Our target was 7,8-dihydroneopterin aldolase from Thermoclostridium stercorarium, with this sequence: MLKIKLNNMQFYGYHGVLPEEKKLGQIFQVDVVVYISEECIKNDNLENTVNYVEIYNIVKNEIENQRYNLIEFLAERIAEKIHSFYSKPITRIIVRIRKPSAPINGILDYAEVEVDKNYG

We started from this 70-residue minibinder: MEEERERGVEKLDPEEAEEVLKLLIRQFMSKMRIILEQLKGDPERVEREISRAIRIFIIRLEPFLKRVER

Predicted structure:
């Protein structure tokens, strides 16, 4: 089983339920892990595998051009869009979204959600 | 060609701009208070958290300024 990881992609967005989040926006940090069937790597052929540039662009578009209330829903949408684009070779997708600027009355590095979807 | 990075954020009239700026300043000051109160006696952590809070403030200030720019 092959894994492809895009770690700590960073984009500015306006997701969240709080007025501060909707009005000020914040940086979102995203990880994506894609699991690919080993059958898809029998050939040196891009059409049988996953292009991580396309995954990056899907994530960028969802963070920058959409506005959701819940980042767990945002993570679900990202996983769904990636799987729709690469439905055949992908067997599992993990999406992590971090809010390093989360408006919490306390000291922490970030709030994070993780979605783990199995397709195979 | 227009800057794509400015798309998706609407311009603010003066009253809206004041409200958003007040919110931005309030969030920053709240974080400063928490850092100084909760990390008292740990100067290295205080320095790190203040530096981080300043960076977050600047990151948020940039898109705000574009929304008030004519």
């Amino acid at each position: 089983m092959l894994k492809i990881k895009l770690n700590n992609m960073q984009f500015y967005g306006y997701h969240g339920v709080l007025p501060e989040e909707k009005k000020l926006g914040q940086i979102f940090q995203v990880d994506v892990v894609v699991y690919i069937s080993e059958e898809c790597i029998k050939n040196d052929n891009l059409e049988n595998t996953v292009n991580y540039v396309e995954i990056y662009n899907i994530v960028k578009n969802e963070i920058e051009n959409q506005r959701y209330n819940l980042i767990e829903f945002l993570a679900e949408r990202i996983a769904e869009k990636i799987h729709s684009f690469y439905s055949k070779p992908i067997t599992r997708i993990i999406v992590r979204i971090r809010k390093p600027s989360a408006p919490i009355n306390g000291i922490l590095d970030y709030a994070e959600v993780e979605v783990d979807k199995n397709y195979g | 060609m227009e800057e794509e990075r400015e798309r998706g954020v609407e311009k603010l009239d003066p009253e809206e701009a004041e409200e958003v700026l007040k919110l931005l300043i309030r969030q920053f000051m709240s974080k400063m208070r928490i850092i100084l109160e909760q990390l008292k006696g740990d100067p290295e952590r205080v320095e790190r958290e203040i530096s981080r809070a300043i960076r977050i403030f600047i990151i948020r200030l940039e898109p705000f300024l574009k929304r008030v720019e004519r």

The site on the target combined a helical patch around E20, K23 and L24, strand residues including Y12 and I27, and a loop running from P100 to D109. The binder laid two helices across it. Its first helix touched the helical patch and the loop, while its second ran from the loop over the strands and back to the target's K23.

Every structure and binding effect you will meet here was predicted by computation, and none was measured. Each mutation was made in the binder and compared with the working design, the best one up to that point.

## Trial 1: position 56

For the variant with I to Y at position 56, the interface was predicted to bind better. In the second helix, isoleucine had rested on the target's S101, and tyrosine covered P100 as well. Aromatic rings sit well against proline, which may explain the gain. The binder's R60 also acquired a hydrogen bond to the target's S101, while its Q27 left the target's E20 and its R52 lost a bond to the target's L108 backbone. We carried Y56 forward.

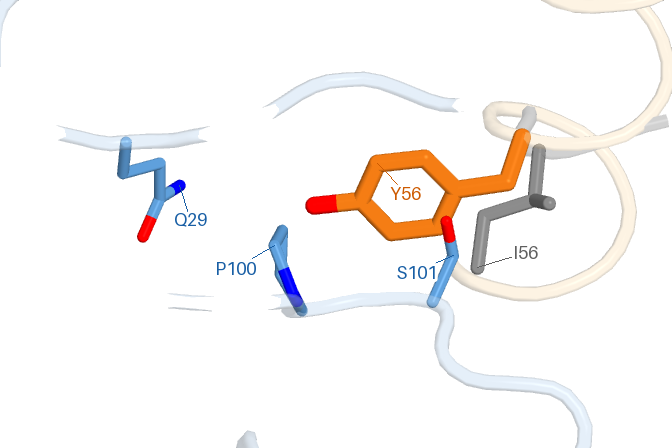
I to Y at position 56 near the target's Q29, P100 and S101, with the old side chain gray, the new one orange and target residues blue. Throughout, dashed lines are the polar contacts of just the one model drawn; only those that persist from model to model count as bonds in the text.

## Trial 2: position 7

Relative to the working design, R to A at position 7 made the predicted interaction neither stronger nor weaker. This position lay in a loop near the binder's beginning, where neither residue held a steady contact with the target, so there was apparently little to lose. We kept R7.

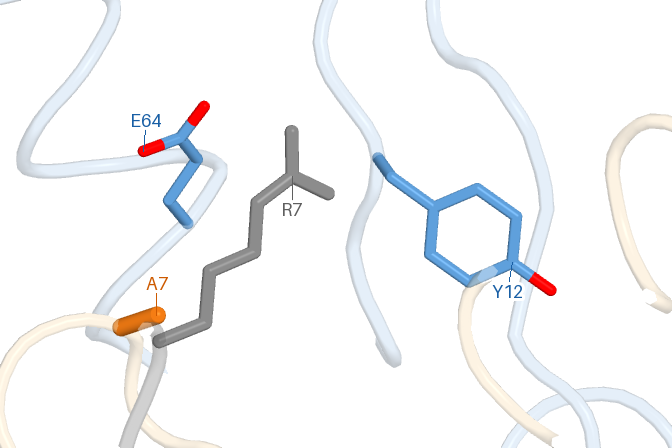
R to A at position 7, with the target's Y12 and E64.

## Trial 3: position 63

Next came P to H at position 63, and predicted binding improved. Both residues lay against the target's Y12, and elsewhere the binder's Q27 settled onto the target's L24. Histidine may offer a better face to a tyrosine ring, and removing proline may ease the second helix, but the contacts did not settle the cause. The working design now carried Y56 and H63.

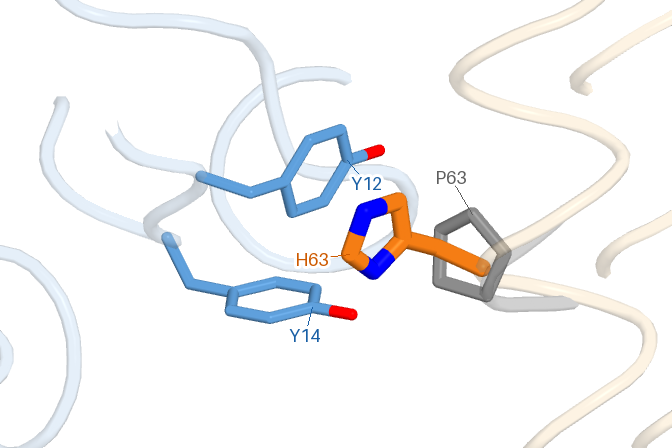
P to H at position 63, with the target's Y12 and Y14.

## Trial 4: position 7

For R to A at position 7, tried on this updated design, the interface was predicted to bind no differently. This time arginine had been resting on the target's N65, and alanine gave that up, which suggested that the contact contributed little. R7 stayed.

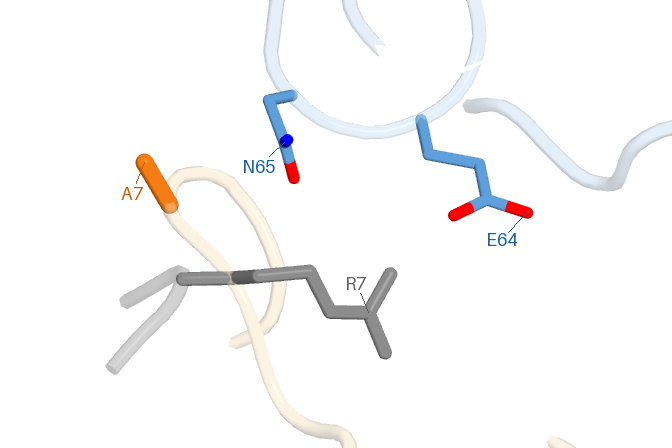
R to A at position 7, with the target's E64 and N65.

## Trial 5: position 60

Compared with the working design, R to A at position 60 made the predicted interaction weaker. From the second helix, arginine had lain along the target's Y12 and Q26, hydrogen bonding to the G25 backbone and to both backbone and side chain of S101. Alanine only grazed Y12, and the binder's E49 came away from the target's I107. A methyl group was probably too short to fill this space. We retained R60.

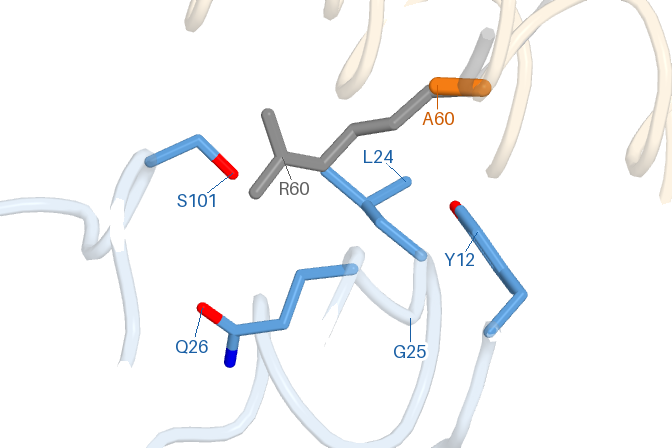
R to A at position 60, with the target's Y12, L24, G25, Q26 and S101.

## Trial 6: position 67

We then had R to Y at position 67, and predicted binding worsened sharply. Near the end of the second helix, arginine had hydrogen bonded to the backbone of the target's K23. Tyrosine bonded to the target's Y14 instead. A long, flexible, positively charged side chain suits an exposed backbone carbonyl, and the stiff ring evidently could not stand in for it. We kept R67.

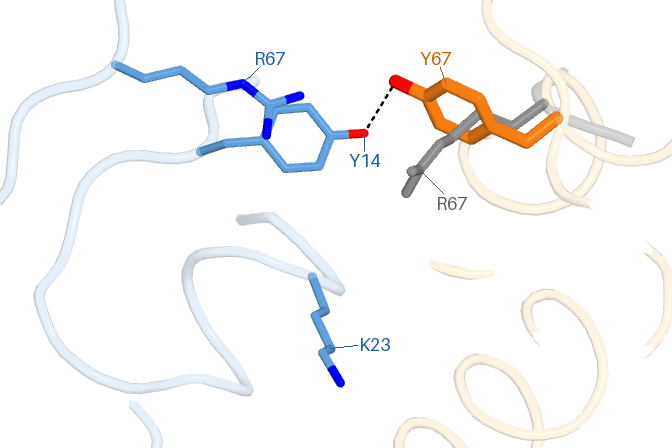
R to Y at binder position 67, with the target's Y14, K23 and its own R67.

## Trial 7: position 7

For R to G at position 7, the computed interface bound about as well as before. Glycine merely brushed the target's N65, where arginine had rested against it. Even removing the side chain and loosening the loop seemed to cost nothing, and the working design stood.

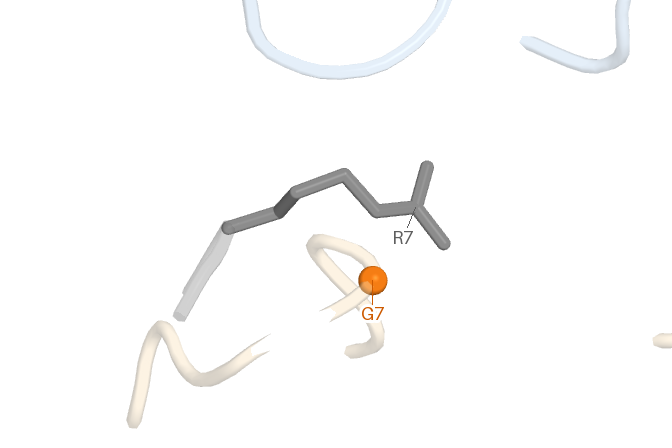
R to G at position 7, with the old binder laid onto the new pose and no target residue close enough to draw.

## Trial 8: position 7

Against the working design, R to Q at position 7 left the predicted interaction much the same. Glutamine, polar but uncharged, made only glancing contact with the target's E64 and N65. The binder's K31 also lost its hydrogen bond to the target's I104 backbone, with no evident penalty. We did not adopt the mutation.

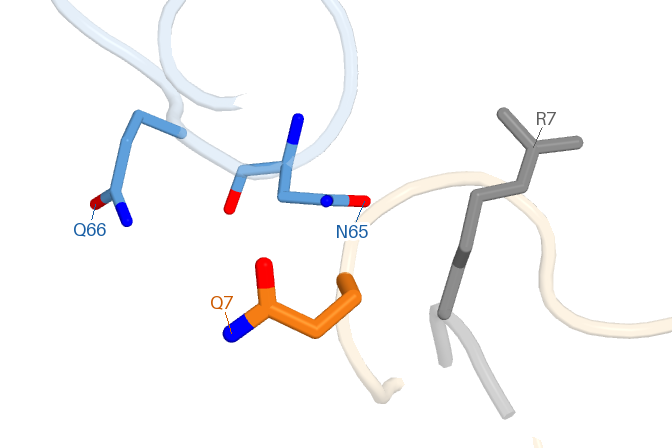
R to Q at position 7, with the old binder laid onto the new pose, beside the target's N65 and Q66.

## Trial 9: position 34

That brought us to I to Q at position 34, where predicted binding held. In the first helix, isoleucine had covered the target's N105, G106 and I107. Glutamine stayed on N105, left I107 and hydrogen bonded to the G106 backbone. The polar bond may have offset the lost nonpolar contact. I34 remained.

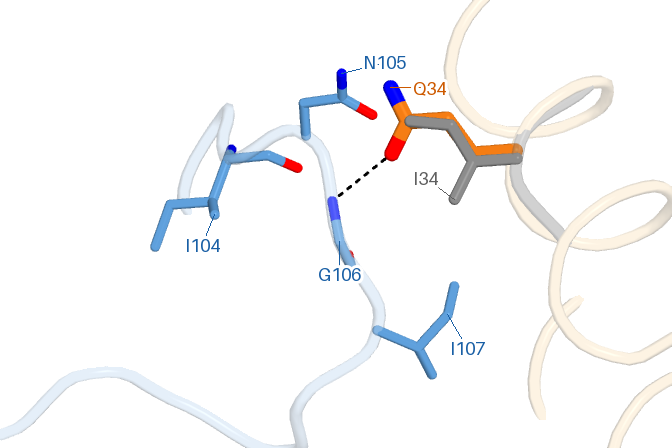
I to Q at position 34, with the target's I104, N105, G106 and I107.

## Trial 10: position 39

For the variant with L to V at position 39, the interface was expected to bind no differently. Leucine, in the first helix, had leaned on the target's I107, which the shorter valine scarcely reached. The binder's Q38 left I107 too, and its K31 lost the bond to the target's I104. Close coverage of I107 from this side appeared dispensable. We stayed with L39.

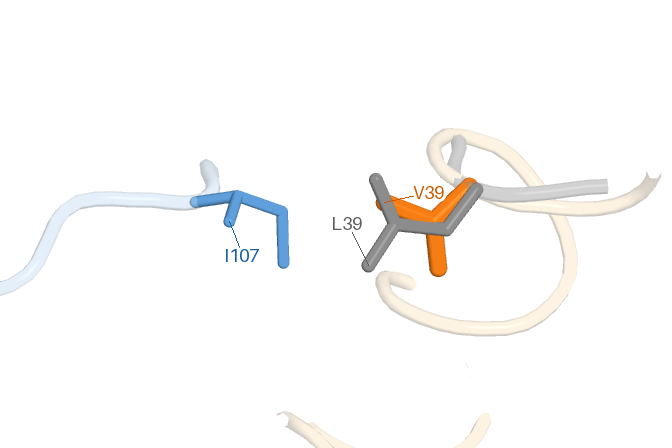
L to V at position 39, with the target's I107.

## Trial 11: position 67

Relative to the working design, R to W at position 67 made the predicted interaction far weaker. Arginine's bond to the target's K23 backbone disappeared, and tryptophan found no lasting contact in return. The binder's K31 and E49 also lost their contacts with the target's I104 and I107, respectively. Those distant losses suggested that the bulky ring disturbed how the binder sat. R67 stayed.

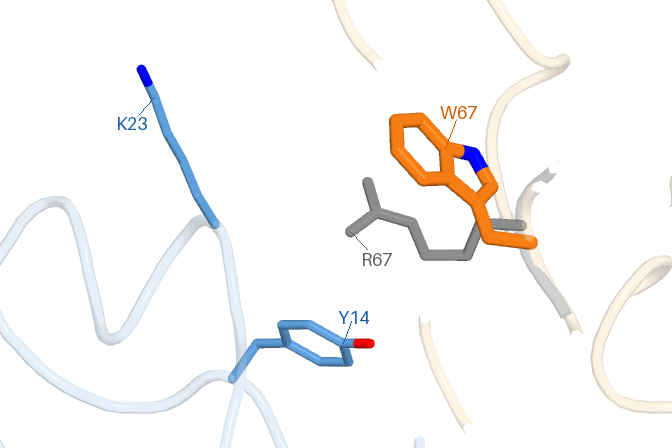
R to W at position 67, with the target's Y14 and K23.

## Trial 12: position 67

The next mutation was R to P at position 67, and predicted binding worsened. Proline cannot donate a hydrogen bond, so the link to the target's K23 backbone went, and it formed no stable contact of its own. The binder's H63 gained a bond to the target's Y14, apparently too little to compensate. We set the mutation aside.

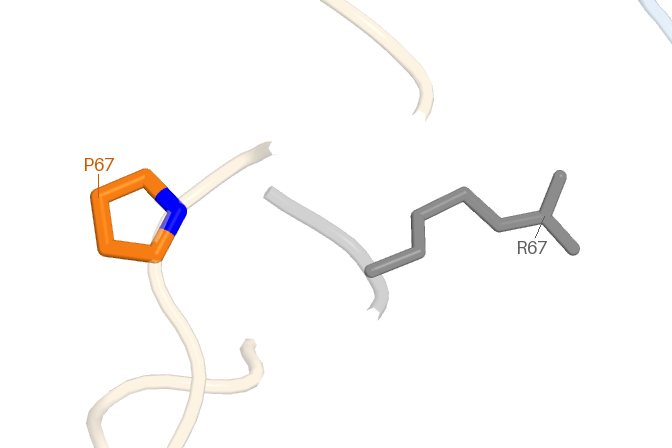
R to P at position 67, with the old binder laid onto the new pose and no target residue near enough to show.

## Trial 13: position 67

For R to H at position 67, the modelled interface bound worse. Like tyrosine, histidine exchanged the bond to the target's K23 backbone for one to Y14, and the binder's E49 slipped off the target's I107. Every replacement here had lost the K23 bond, making it the likeliest common cause, and the larger rings had fared worst. We held on to arginine.

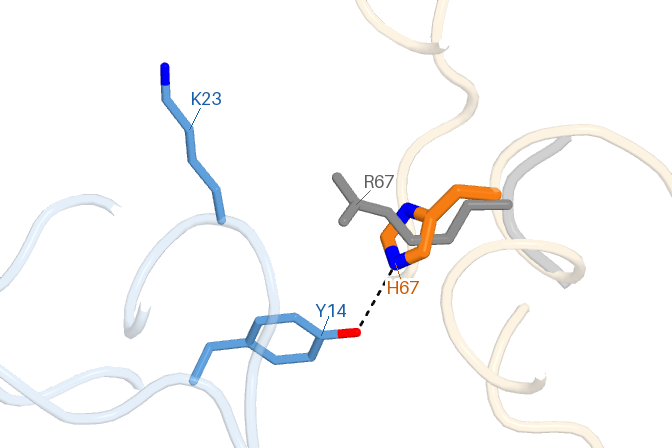
R to H at position 67, with the target's Y14 and K23.

## Trial 14: position 34

Measured against the working design, I to V at position 34 neither strengthened nor weakened the predicted interaction. Valine lay on the target's N105, G106 and I107 just as isoleucine had, so the extra carbon seemed unnecessary. We kept I34.

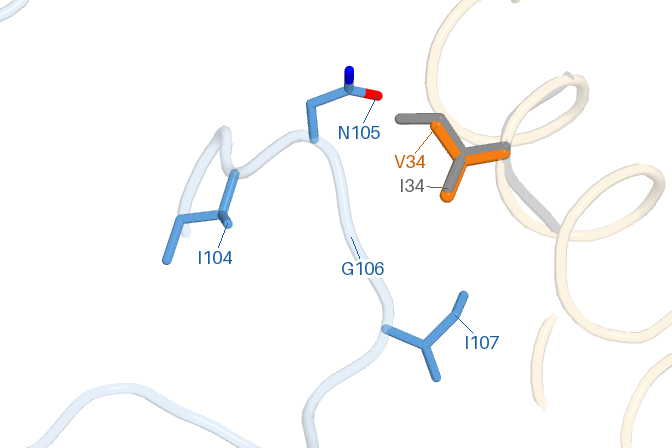
I to V at position 34, with the target's I104, N105, G106 and I107.

## Trial 15: position 60

Then came R to K at position 60, and predicted binding held. Lysine still lay along the target's Y12 and Q26, but lacked arginine's hydrogen bonds to G25 and S101. Set beside alanine, this suggested that length and packing, perhaps with positive charge, mattered more than those bonds. With no gain, R60 remained.

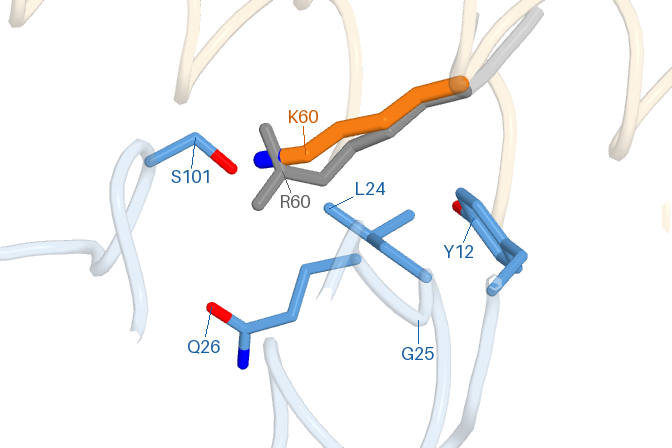
R to K at position 60, with the target's Y12, L24, G25, Q26 and S101.

## Trial 16: position 38

For Q to L at position 38, the interface was predicted to bind about equally well. Glutamine, in the first helix, had touched the target's I107, and leucine reached G106 too. However, the binder's I34 lost contact with I107, and its K31 lost the bond to the target's I104. The nonpolar side chain may simply have redistributed contact along the loop. Q38 stayed.

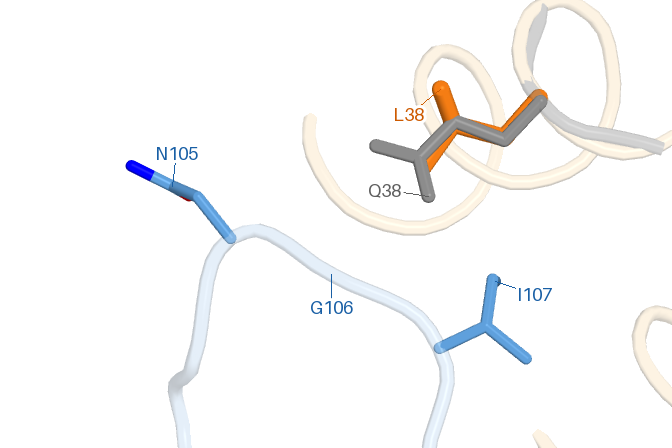
Q to L at position 38, with the target's N105, G106 and I107.

## Trial 17: position 7

Relative to the working design, R to H at position 7 made no real difference to the predicted interaction. Histidine only skimmed the target's N65, on which arginine had rested, and the binder's K31 again let go of the target's I104. Neither contact seemed to bear much weight, and we kept R7.

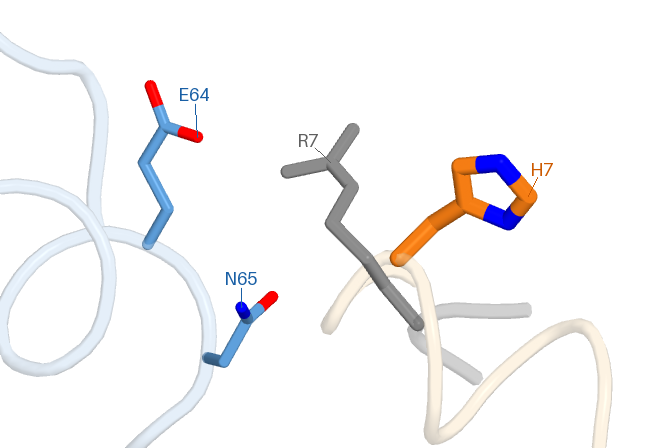
R to H at position 7, with the target's E64 and N65.

## Trial 18: position 56

We turned to Y to F at position 56, and predicted binding held. Phenylalanine covered the target's P100 and S101 as tyrosine had, although the bond from the binder's K31 to the target's I104 lapsed. Since these residues differ only by a hydroxyl, the ring was probably what had improved on isoleucine. We retained Y56.

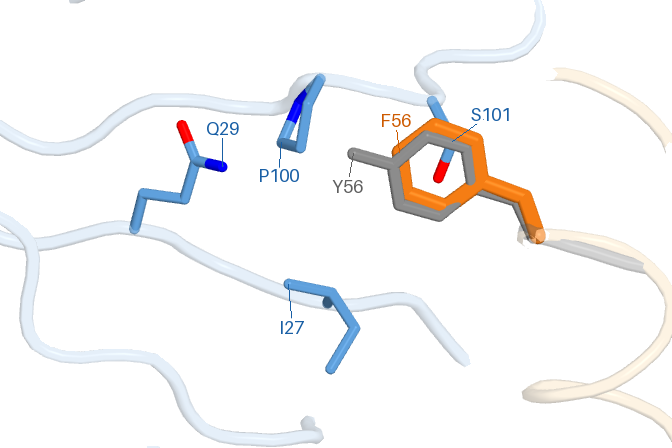
Y to F at position 56, with the target's I27, Q29, P100 and S101.

## Trial 19: position 23

For the variant with L to W at position 23, the interface was predicted to bind worse. Leucine, in the first helix, had nestled against the target's E20, K23 and L24. Tryptophan kept E20 and L24 but traded K23 for P103. The binder's E16 gained a salt bridge to the target's K23, and its V20 met the target's K23 and L24. Meanwhile, the binder's Q27, K31 and E49 lost contacts with the target's L24, I104 and I107, respectively. The large ring probably shifted the helix into a poorer fit. We kept leucine.

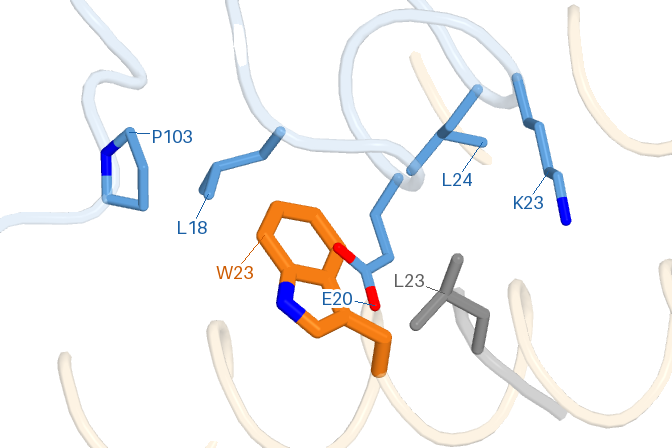
L to W at position 23, with the target's L18, E20, K23, L24 and P103.

## What this target wanted

The best design overall carried I to Y at position 56 and P to H at position 63. It was predicted to bind far better than the starting design, with a confidently modelled interface.

Its sequence was: MEEERERGVEKLDPEEAEEVLKLLIRQFMSKMRIILEQLKGDPERVEREISRAIRYFIIRLEHFLKRVER

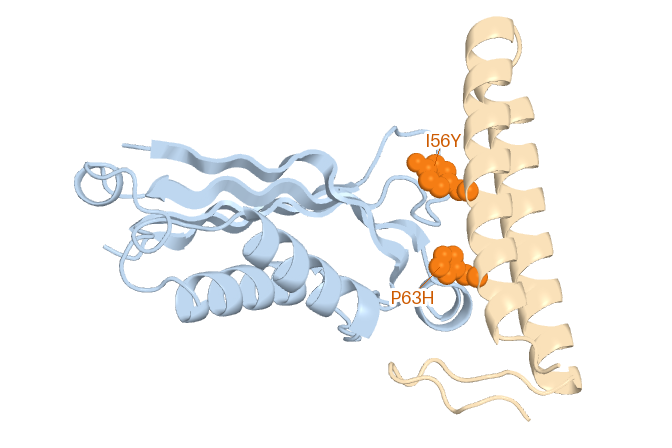
The whole final complex, with the target pale blue, the binder pale orange and side chains that differ from the start as orange spheres.

So what should you take away? The predictions placed much of the interface on the binder's second helix. They favored an aromatic ring at position 56, tyrosine or phenylalanine, over the target's P100 and S101. At 60 they favored a long, basic side chain along the target's Y12 and Q26, and at 63 histidine over proline beside Y12. At 67 they favored arginine, reaching the target's K23 backbone. In the first helix, they preferred leucine to tryptophan at 23, against the target's helical patch.

Binder positions 34, 38 and 39 accepted the substitutions tried, and position 7 was indifferent to all of its replacements. The binder's L24, R52 and I59 also touched the target but were never varied, so their importance remained open. Above all, the predictions argued against cutting position 60 down to alanine, crowding position 23, or trading the arginine at 67 for proline or an aromatic ring, especially a large one.